# Fitting a minibinder to a DUF4375 domain-containing protein

Tyrosine asks two things of a binding partner: nonpolar cover for its ring and a polar neighbor for its hydroxyl. This site, on a DUF4375 domain-containing protein from Oscillospiraceae, mixed tyrosines and phenylalanines with charged side chains, so a binder had to accommodate both oily and polar surfaces.

Target sequence: MKRDLINTFIDCLISETLEDRREWHPLYQQTEETSKQNENLYYLLFECEYHKVMYDESYFLPFGNGFFYLIHEWSESGRDGTIFDGYNLYAQPDSKSKITLLLRDAPELYRLKNAILEKDKLPEDVESFITEFLEA

Starting binder, a helical design of 94 residues: QRARIAFTADQISNLLNGRMSDLREIIAELEEEDDDDDDEENIESIREIIEEMEELKEDTQDGDSELSSEELNERFHSLFDRAHRYIADYELRQ

Computed backbone of the complex, before any changes:
């Protein structure tokens, strides 16, 4: 039940991003002043020996009074040295709310990242060229 | 060490509350596993961090505290640095 909701949401998010209906911002646009207004970001954006956030490969989406975060992060387990290096999706209903993990390291998050970066879009002249071939 | 975010005493108190809650949940999970000698050492270390966080939280609420805003923030960031490895381990298990 909860997983079905999250899957439906992510599919919708990818589609709306591809359709330019959702404006994602690079995470580096969060400033020190913005972080002071949203202290719960500190739980997410904290950097230390065991955790790093890739600001230039991470994004946030304002929605209502809150945010969604697509975060590329690196973590190392102090117990066995296991490394995480990948994307996680988080939700925050408003700037006073806790930030909740929605989905961890799944192929859908790479599709979302590519949609944000428009990696699947062809240059217009290349698209026209391919279309001409297909119609021939 | 780059510039660190400076929080108000109220913000520090709120962040400590949330992190202590997370750390207590981690202890509960480690106690239920009961399968590794390293778990007991980790539990003890986490309890020490929680105790220090409780002490700092009281300092944020004590009008007679001699700690400056700078000292509160230094202790706050140091405690979160120490806690982060256990948070990272917990997230990896989720």
């Amino acid at each position: 039940m909860k997983r079905d909701l999250i899957n439906t949401f992510i599919d919708c998010l990818i589609s709306e991003t591809l359709e330019d209906r959702r404006e994602w911002h690079p995470l580096y646009q969060q400033t020190e002043e913005t972080s002071k207004q949203n202290e719960n970001l500190y739980y997410l954006l904290f950097e230390c020996e065991y955790h790093k956030v890739m600001y230039d490969e991470s994004y946030f989406l304002p929605f209502g009074n809150g945010f969604f975060y697509l975060i590329h992060e690196w973590s190392e387990s102090g117990r066995d040295g296991t490394i995480f290096d990948g994307y996680n999706l988080y939700a925050q209903p408003d700037s006073k709310s806790k930030i909740t993990l929605l989905l961890r390291d799944a192929p859908e998050l790479y599709r979302l990242k590519n949609a944000i970066l428009e990696k699947d879009k062809l240059p217009e002249d290349v698209e026209s060229f391919i279309t001409e071939f297909l119609e021939a | 060490q780059r510039a660190r975010i400076a929080f108000t005493a109220d913000q520090i108190s709120n962040l400590l509350n949330g992190r202590m809650s997370d750390l207590r949940e981690i202890i509960a999970e480690l106690e239920e596993e009961d399968d590794d000698d390293d778990d007991e050492e980790n539990i003890e270390s986490i309890r020490e961090i929680i105790e220090e966080m409780e002490e700092l939280k009281e300092d944020t609420q004590d009008g007679d505290s001699e700690l400056s805003s700078e000292e509160l923030n230094e202790r706050f960031h140091s405690l979160f640095d120490r806690a982060h490895r256990y948070i990272a381990d917990y997230e990896l298990r989720q």

All structures and binding effects here were computed, and none was tested experimentally. In each round, a script made substitutions in the parent, the best binder so far.

## Round 1: G18L, R85K and L92F

Binder Gly18 grazed target Tyr43, Arg85 lay against target Tyr50 and Gly78, and Leu92 against target Ser77 and Phe84. With G18L, R85K and L92F, the predicted hold on the target loosened. No reliable pose emerged, leaving the cause unclear.

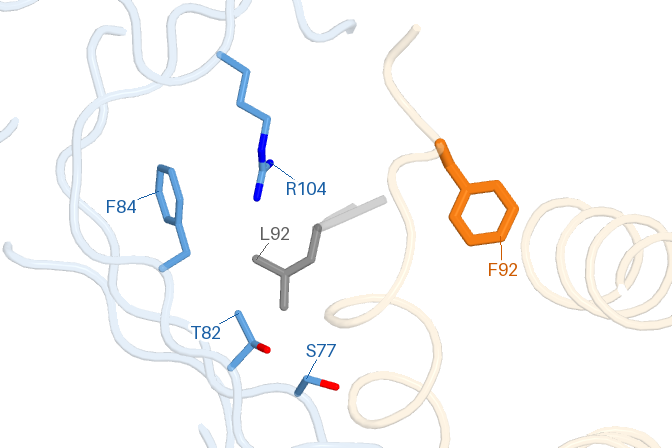
L92F overlaid on the parent's pose near target Ser77 and Phe84, with the old side chain gray, the new one orange and target residues blue. In every panel, a dashed line is a polar contact in that particular model; a bond that most other predictions lack is treated as absent in the text.

## Round 2: Q1H

The binder's first residue, Gln1, had no lasting target contact. Under Q1H, the modeled interaction was strongly disfavored. The binder could not be placed confidently, which the contacts did not explain.

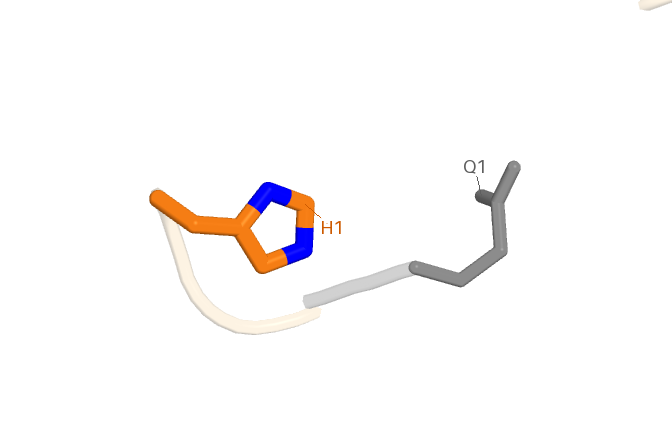
Q1H overlaid on the parent's pose, with no target residue close enough to draw.

## Round 3: Q11R, F76Y and F80A

Binder Gln11 hydrogen-bonded to target Glu39 and the Lys36 backbone. Phe76 rested on target Tyr42, and Phe80 on target Tyr42, Tyr43 and Phe46. Against the parent, the variant's predicted binding was judged far worse, with no dependable pose. Disrupted hydrogen bonds or lost aromatic cover could each have contributed.

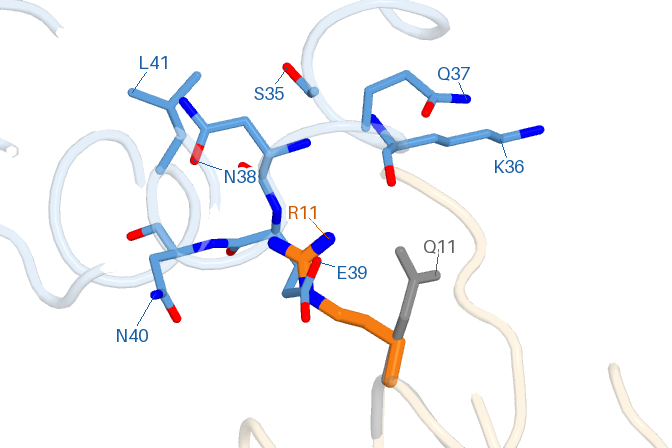
Q11R overlaid on the parent's pose near target Lys36 and Glu39.

## Round 4: H84Q

Binder His84, in the third helix, touched target Phe46, Cys48, Tyr50 and His51. With H84Q, the predicted hold was essentially unchanged, and the parent stayed. Glutamine kept those neighbors except Tyr50, while binder Arg2 reached target Tyr55. A ring seemed dispensable here.

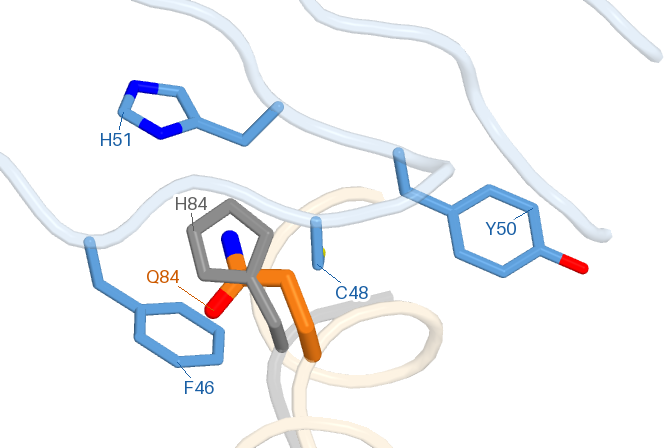
H84Q beside target Phe46, Cys48, Tyr50 and His51.

## Round 5: A6W, F7T and R19Q

Binder Ala6 brushed target Lys36, Phe7 leaned on target Glu39 and Tyr42, and Arg19 on target Tyr43. Under these substitutions, the computed interaction was heavily disfavored. No convincing pose remained. Threonine may have been too small to replace Phe7, though that change was not isolated.

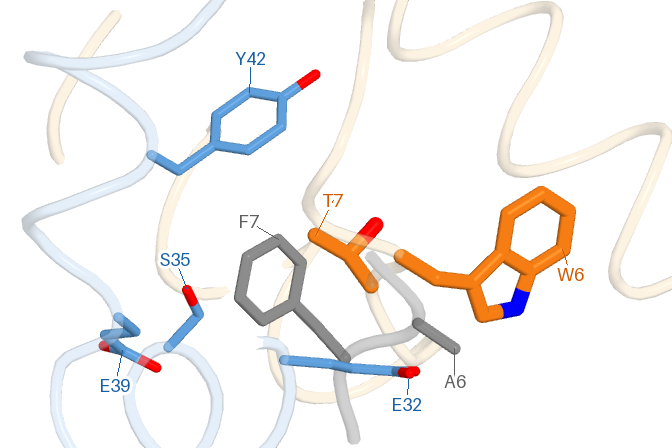
F7T and A6W near target Glu39 and Tyr42.

## Round 6: H84D, R85Y and Q94D

Binder His84 sat in the target's Phe46 patch, Arg85 hydrogen-bonded to the target Gly78 backbone, and Gln94 skimmed target Arg104. Predicted binding was judged worse than the parent's. Asp84 retained only target Phe46 and Cys48, Tyr85 only target Tyr50, and Asp94 no steady partner. Burying a carboxylate beside an aromatic ring may have been costly.

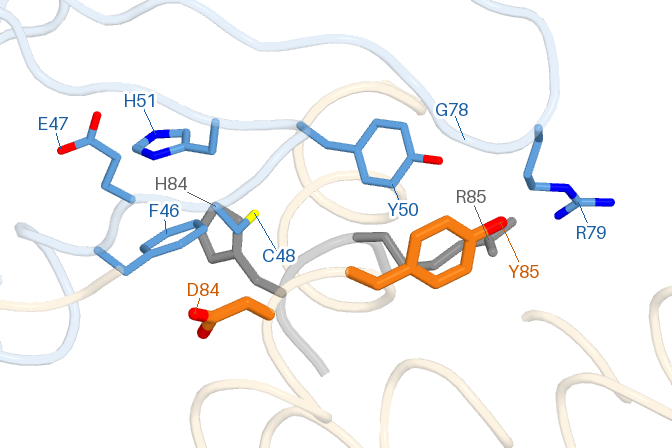
H84D and R85Y near target Phe46, Cys48, Tyr50 and Gly78.

## Round 7: R19K, D39S and F76Y

Binder Arg19 and Phe76 covered target Tyr43 and Tyr42, respectively, while Asp39 formed a salt bridge with target Arg79. With all three replaced, the predicted hold loosened sharply and the pose became uncertain. Serine could not supply that charge pair, though F76Y, shared with round 3, was also a suspect.

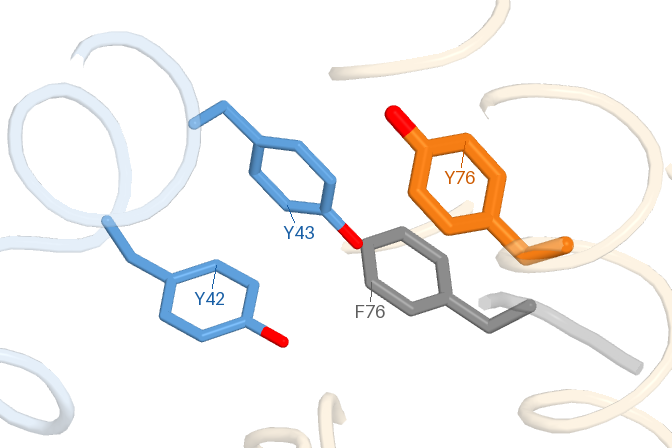
F76Y beside target Tyr42 and Tyr43.

## Round 8: D38E, R85K and A88V

Binder Asp38 had no steady partner, Arg85 met target Tyr50 and Gly78, and Ala88 only grazed target Tyr50, Ser75 and Glu76. Under this variant, the modeled interaction was strongly favored, and it became the parent.

Val88 settled against target Phe46 and Tyr50, Lys85 stayed on Tyr50, and Glu38 brushed target Arg79. Binder Asn14 gained a hydrogen bond to target Asn40. Valine's extra methyl groups plausibly filled space beside the rings, but the gain belonged to the three substitutions together.

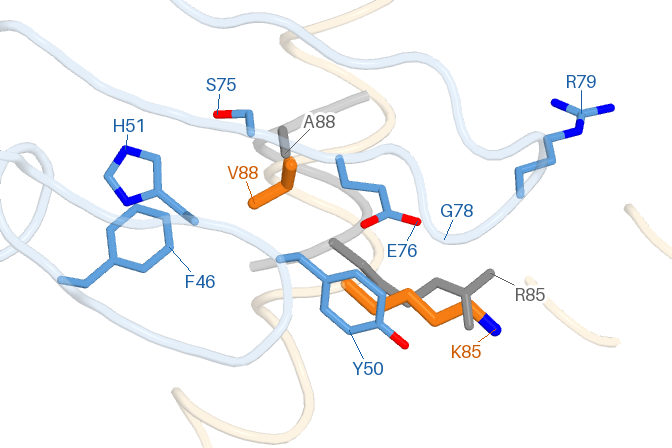
A88V and R85K near target Phe46, Tyr50 and Gly78.

## Round 9: Q11H

Binder Gln11, in the first helix, still linked target Glu39 and the Lys36 backbone. Predicted binding for Q11H was judged far worse, and no trustworthy pose emerged. Histidine, like arginine earlier, probably could not reproduce the reach and hydrogen-bond geometry of glutamine's amide.

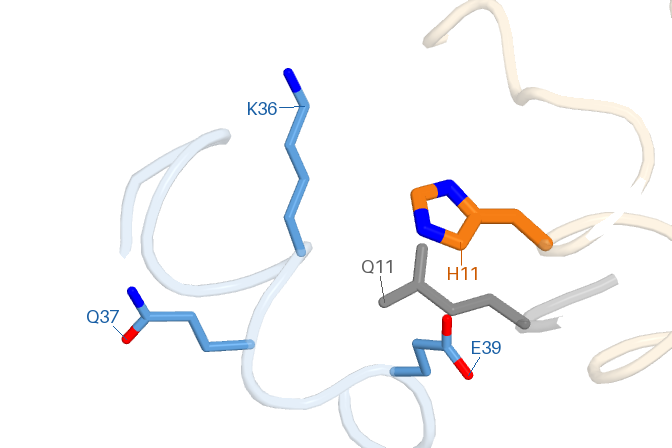
Q11H near target Lys36, Gln37 and Glu39.

## Round 10: L92F

Binder Leu92 nestled against target strand residues Ser75, Glu76, Ser77 and Phe84. With L92F alone, the predicted hold loosened. The ring added target Thr82 and Ile83, but binder Glu33 lost its salt bridge to target Arg79. The extra bulk may have shifted the binder, offsetting the broader contact.

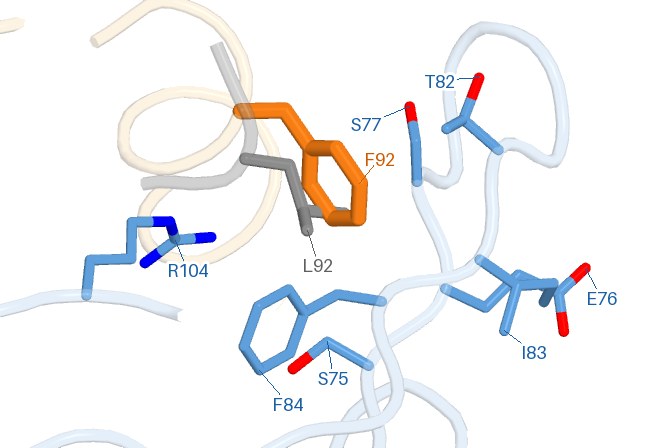
L92F near target Ser77, Thr82, Ile83 and Phe84.

## Round 11: A6K

Binder Ala6, in the opening loop, just reached target Lys36. Under A6K, the computed interaction was largely unaffected, and the parent was retained. Lysine made similarly faint contact, suggesting room for its charge to stay in solvent.

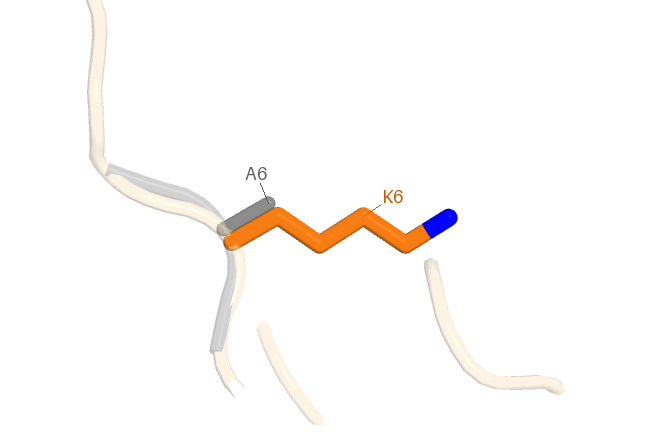
A6K, with no target residue close enough to draw.

## Round 12: E38K

Binder Glu38, in the second helix, lightly touched target Arg79. Predicted binding for E38K was judged equivalent, so the parent stayed. Lysine also only grazed Arg79. Tolerance of this reversal suggested that the negative charge here contributed little.

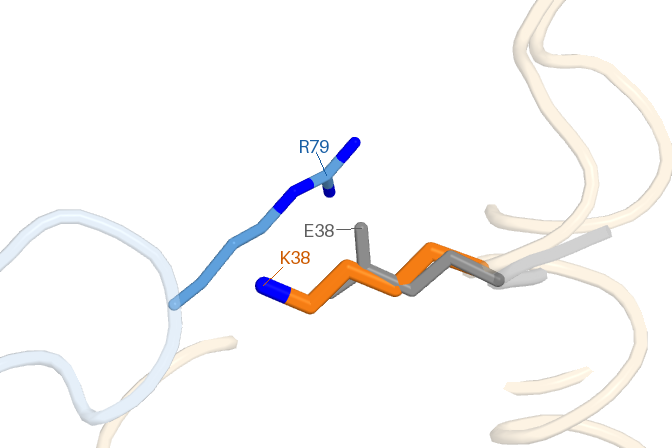
E38K near target Arg79.

## Round 13: F80M

In this parent, binder Phe80 lay against target Tyr42 and Tyr43. With F80M, the predicted hold tightened, and the variant became the parent.

Met80 kept only Tyr42, which gained packing from binder Leu15 and a hydrogen bond from binder His84 while losing binder His77. Binder Arg2 reached target Tyr55, and Asn14 released target Asn40. Flexible methionine probably preserved nonpolar cover while letting its neighbors settle around Tyr42.

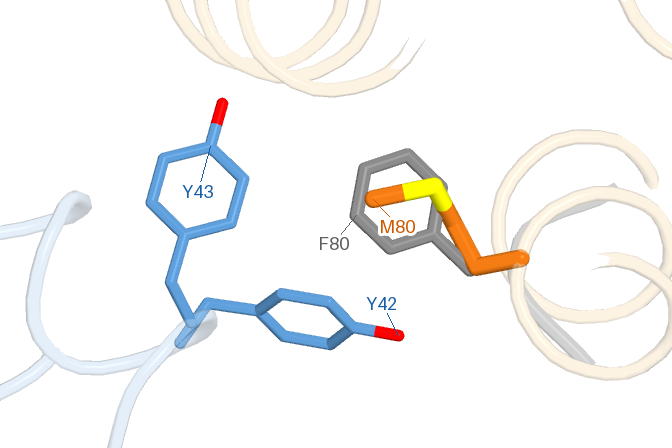
F80M beside target Tyr42 and Tyr43.

## Round 14: I5P, G18L and R19L

Binder Ile5 touched target Glu32 and Lys36, while Gly18 grazed target Tyr43 and Arg19 rested on it. Under this variant, the modeled interaction was strongly disfavored.

Pro5 traded target Glu32 for Tyr42. Both new leucines met target Tyr43, but binder Leu15 lost its packing and backbone hydrogen bond there, and binder His84 its bond to Tyr42. The added nonpolar contacts may have displaced better ones.

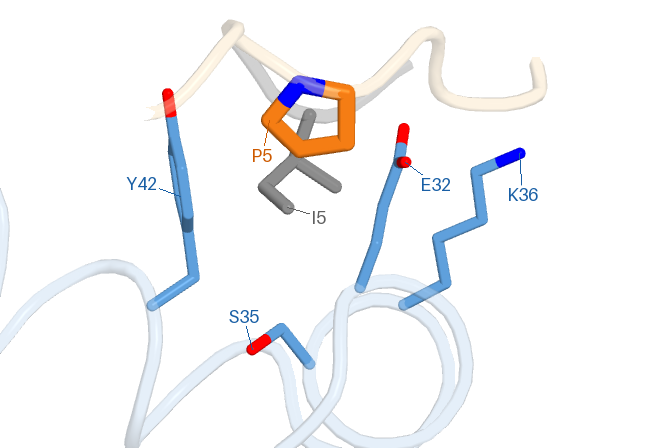
I5P near target Glu32, Lys36 and Tyr42.

## Round 15: K85Y, D89Y and L92Y

Binder Lys85 touched target Tyr50 and Gly78, Asp89 hydrogen-bonded to target Ser77, and Leu92 lay on the target's strands. Predicted binding was judged far worse, with no credible pose. Three tyrosines along one helix face probably crowded this surface.

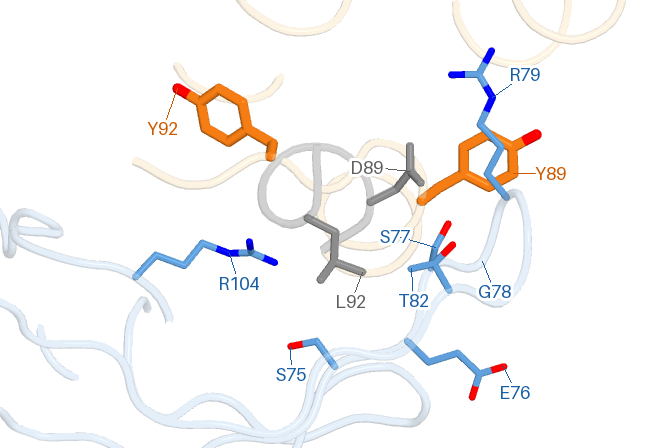
L92Y and D89Y overlaid on the parent's pose near target Ser77, Gly78 and Arg79.

## Round 16: R2E, F7Y and D89K

Binder Arg2 engaged target Tyr55 and the Gln30 backbone, Phe7 target Glu39 and Tyr42, and Asp89 target Ser77 and Arg79. With these substitutions, the predicted hold loosened greatly.

Tyr7 kept its neighbors, but Glu2 found no steady partner. Lys89 bonded backbone to backbone with target Arg79 and lost Ser77, as did binder Leu92. A positive side chain beside Arg79 may have unsettled the helix.

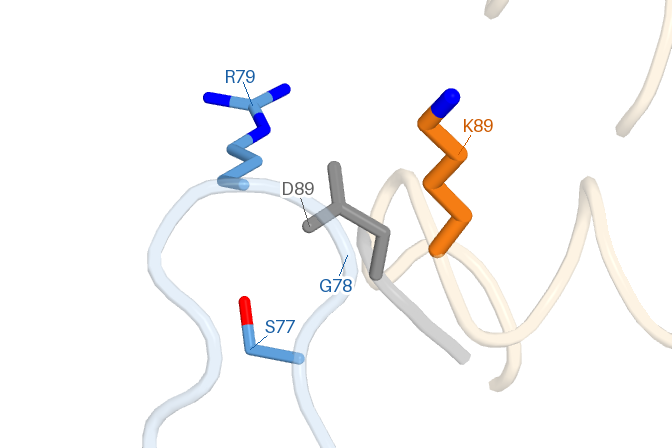
D89K near target Ser77, Gly78 and Arg79.

## Round 17: R19L, H77Y and H84Q

Binder Arg19 rested on target Tyr43, His77 skimmed target Tyr42, and His84 hydrogen-bonded to Tyr42 while touching target Phe46 and Cys48. Under this variant, the computed interaction was heavily disfavored.

Leu19 stayed on Tyr43, and Gln84 on Phe46 and Cys48. Tyr77 took over the hydrogen bond to Tyr42, which lost binder Leu15 and Met80. As in round 14, which shared R19L, Leu15 lost its backbone bond to Tyr43. Since H84Q was tolerated in an earlier parent, the other substitutions were likelier causes.

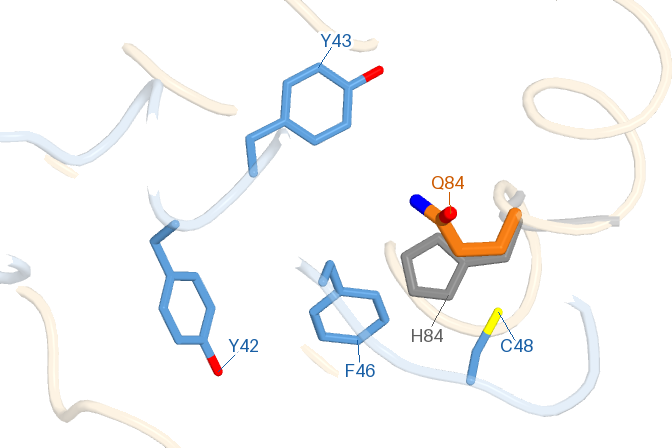
H84Q near target Tyr42, Phe46 and Cys48.

## What this target wants from a binder

The best design came from round 13 and carried D38E, F80M, R85K and A88V. Its modeled interface was confident, and its predicted binding far better than the start's.

Final binder: QRARIAFTADQISNLLNGRMSDLREIIAELEEEDDDDEDEENIESIREIIEEMEELKEDTQDGDSELSSEELNERFHSLMDRAHKYIVDYELRQ

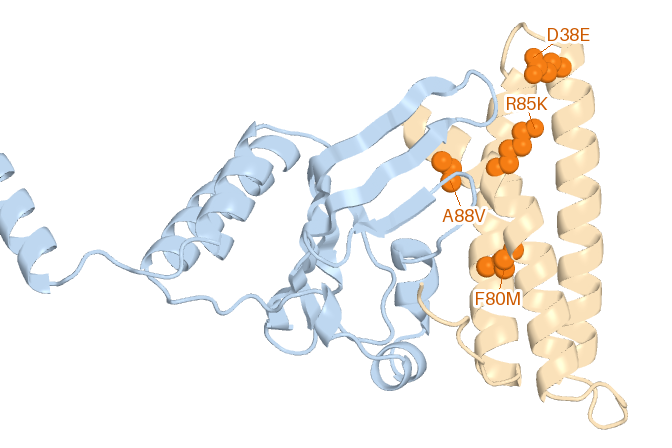
The final complex, with the target pale blue, the binder pale orange and side chains differing from the start as orange spheres.

The predictions favored fitted nonpolar cover for the target's rings: binder Phe7, Leu15, Phe76 and flexible Met80 around Tyr42, compact Val88 against Phe46 and Tyr50, and Leu92 against Phe84. The long side chains of binder Arg19 and Lys85 lay on target Tyr43 and Tyr50.

Among polar contacts, glutamine at binder position 11 had the clearest support. The favored design also paired binder His84 with target Tyr42, Arg2 with the target Gln30 backbone, Asp89 with target Ser77, and acidic Glu33 and Asp39 with target Arg79. Binder positions 6 and 38 tolerated lysine.

The predictions argued against histidine at binder positions 1 and 11 and an aromatic ring at 92. Replacing Arg19 or Asp89, or putting tyrosine at 76 or 85, also looked risky, though those changes were tried only in combination.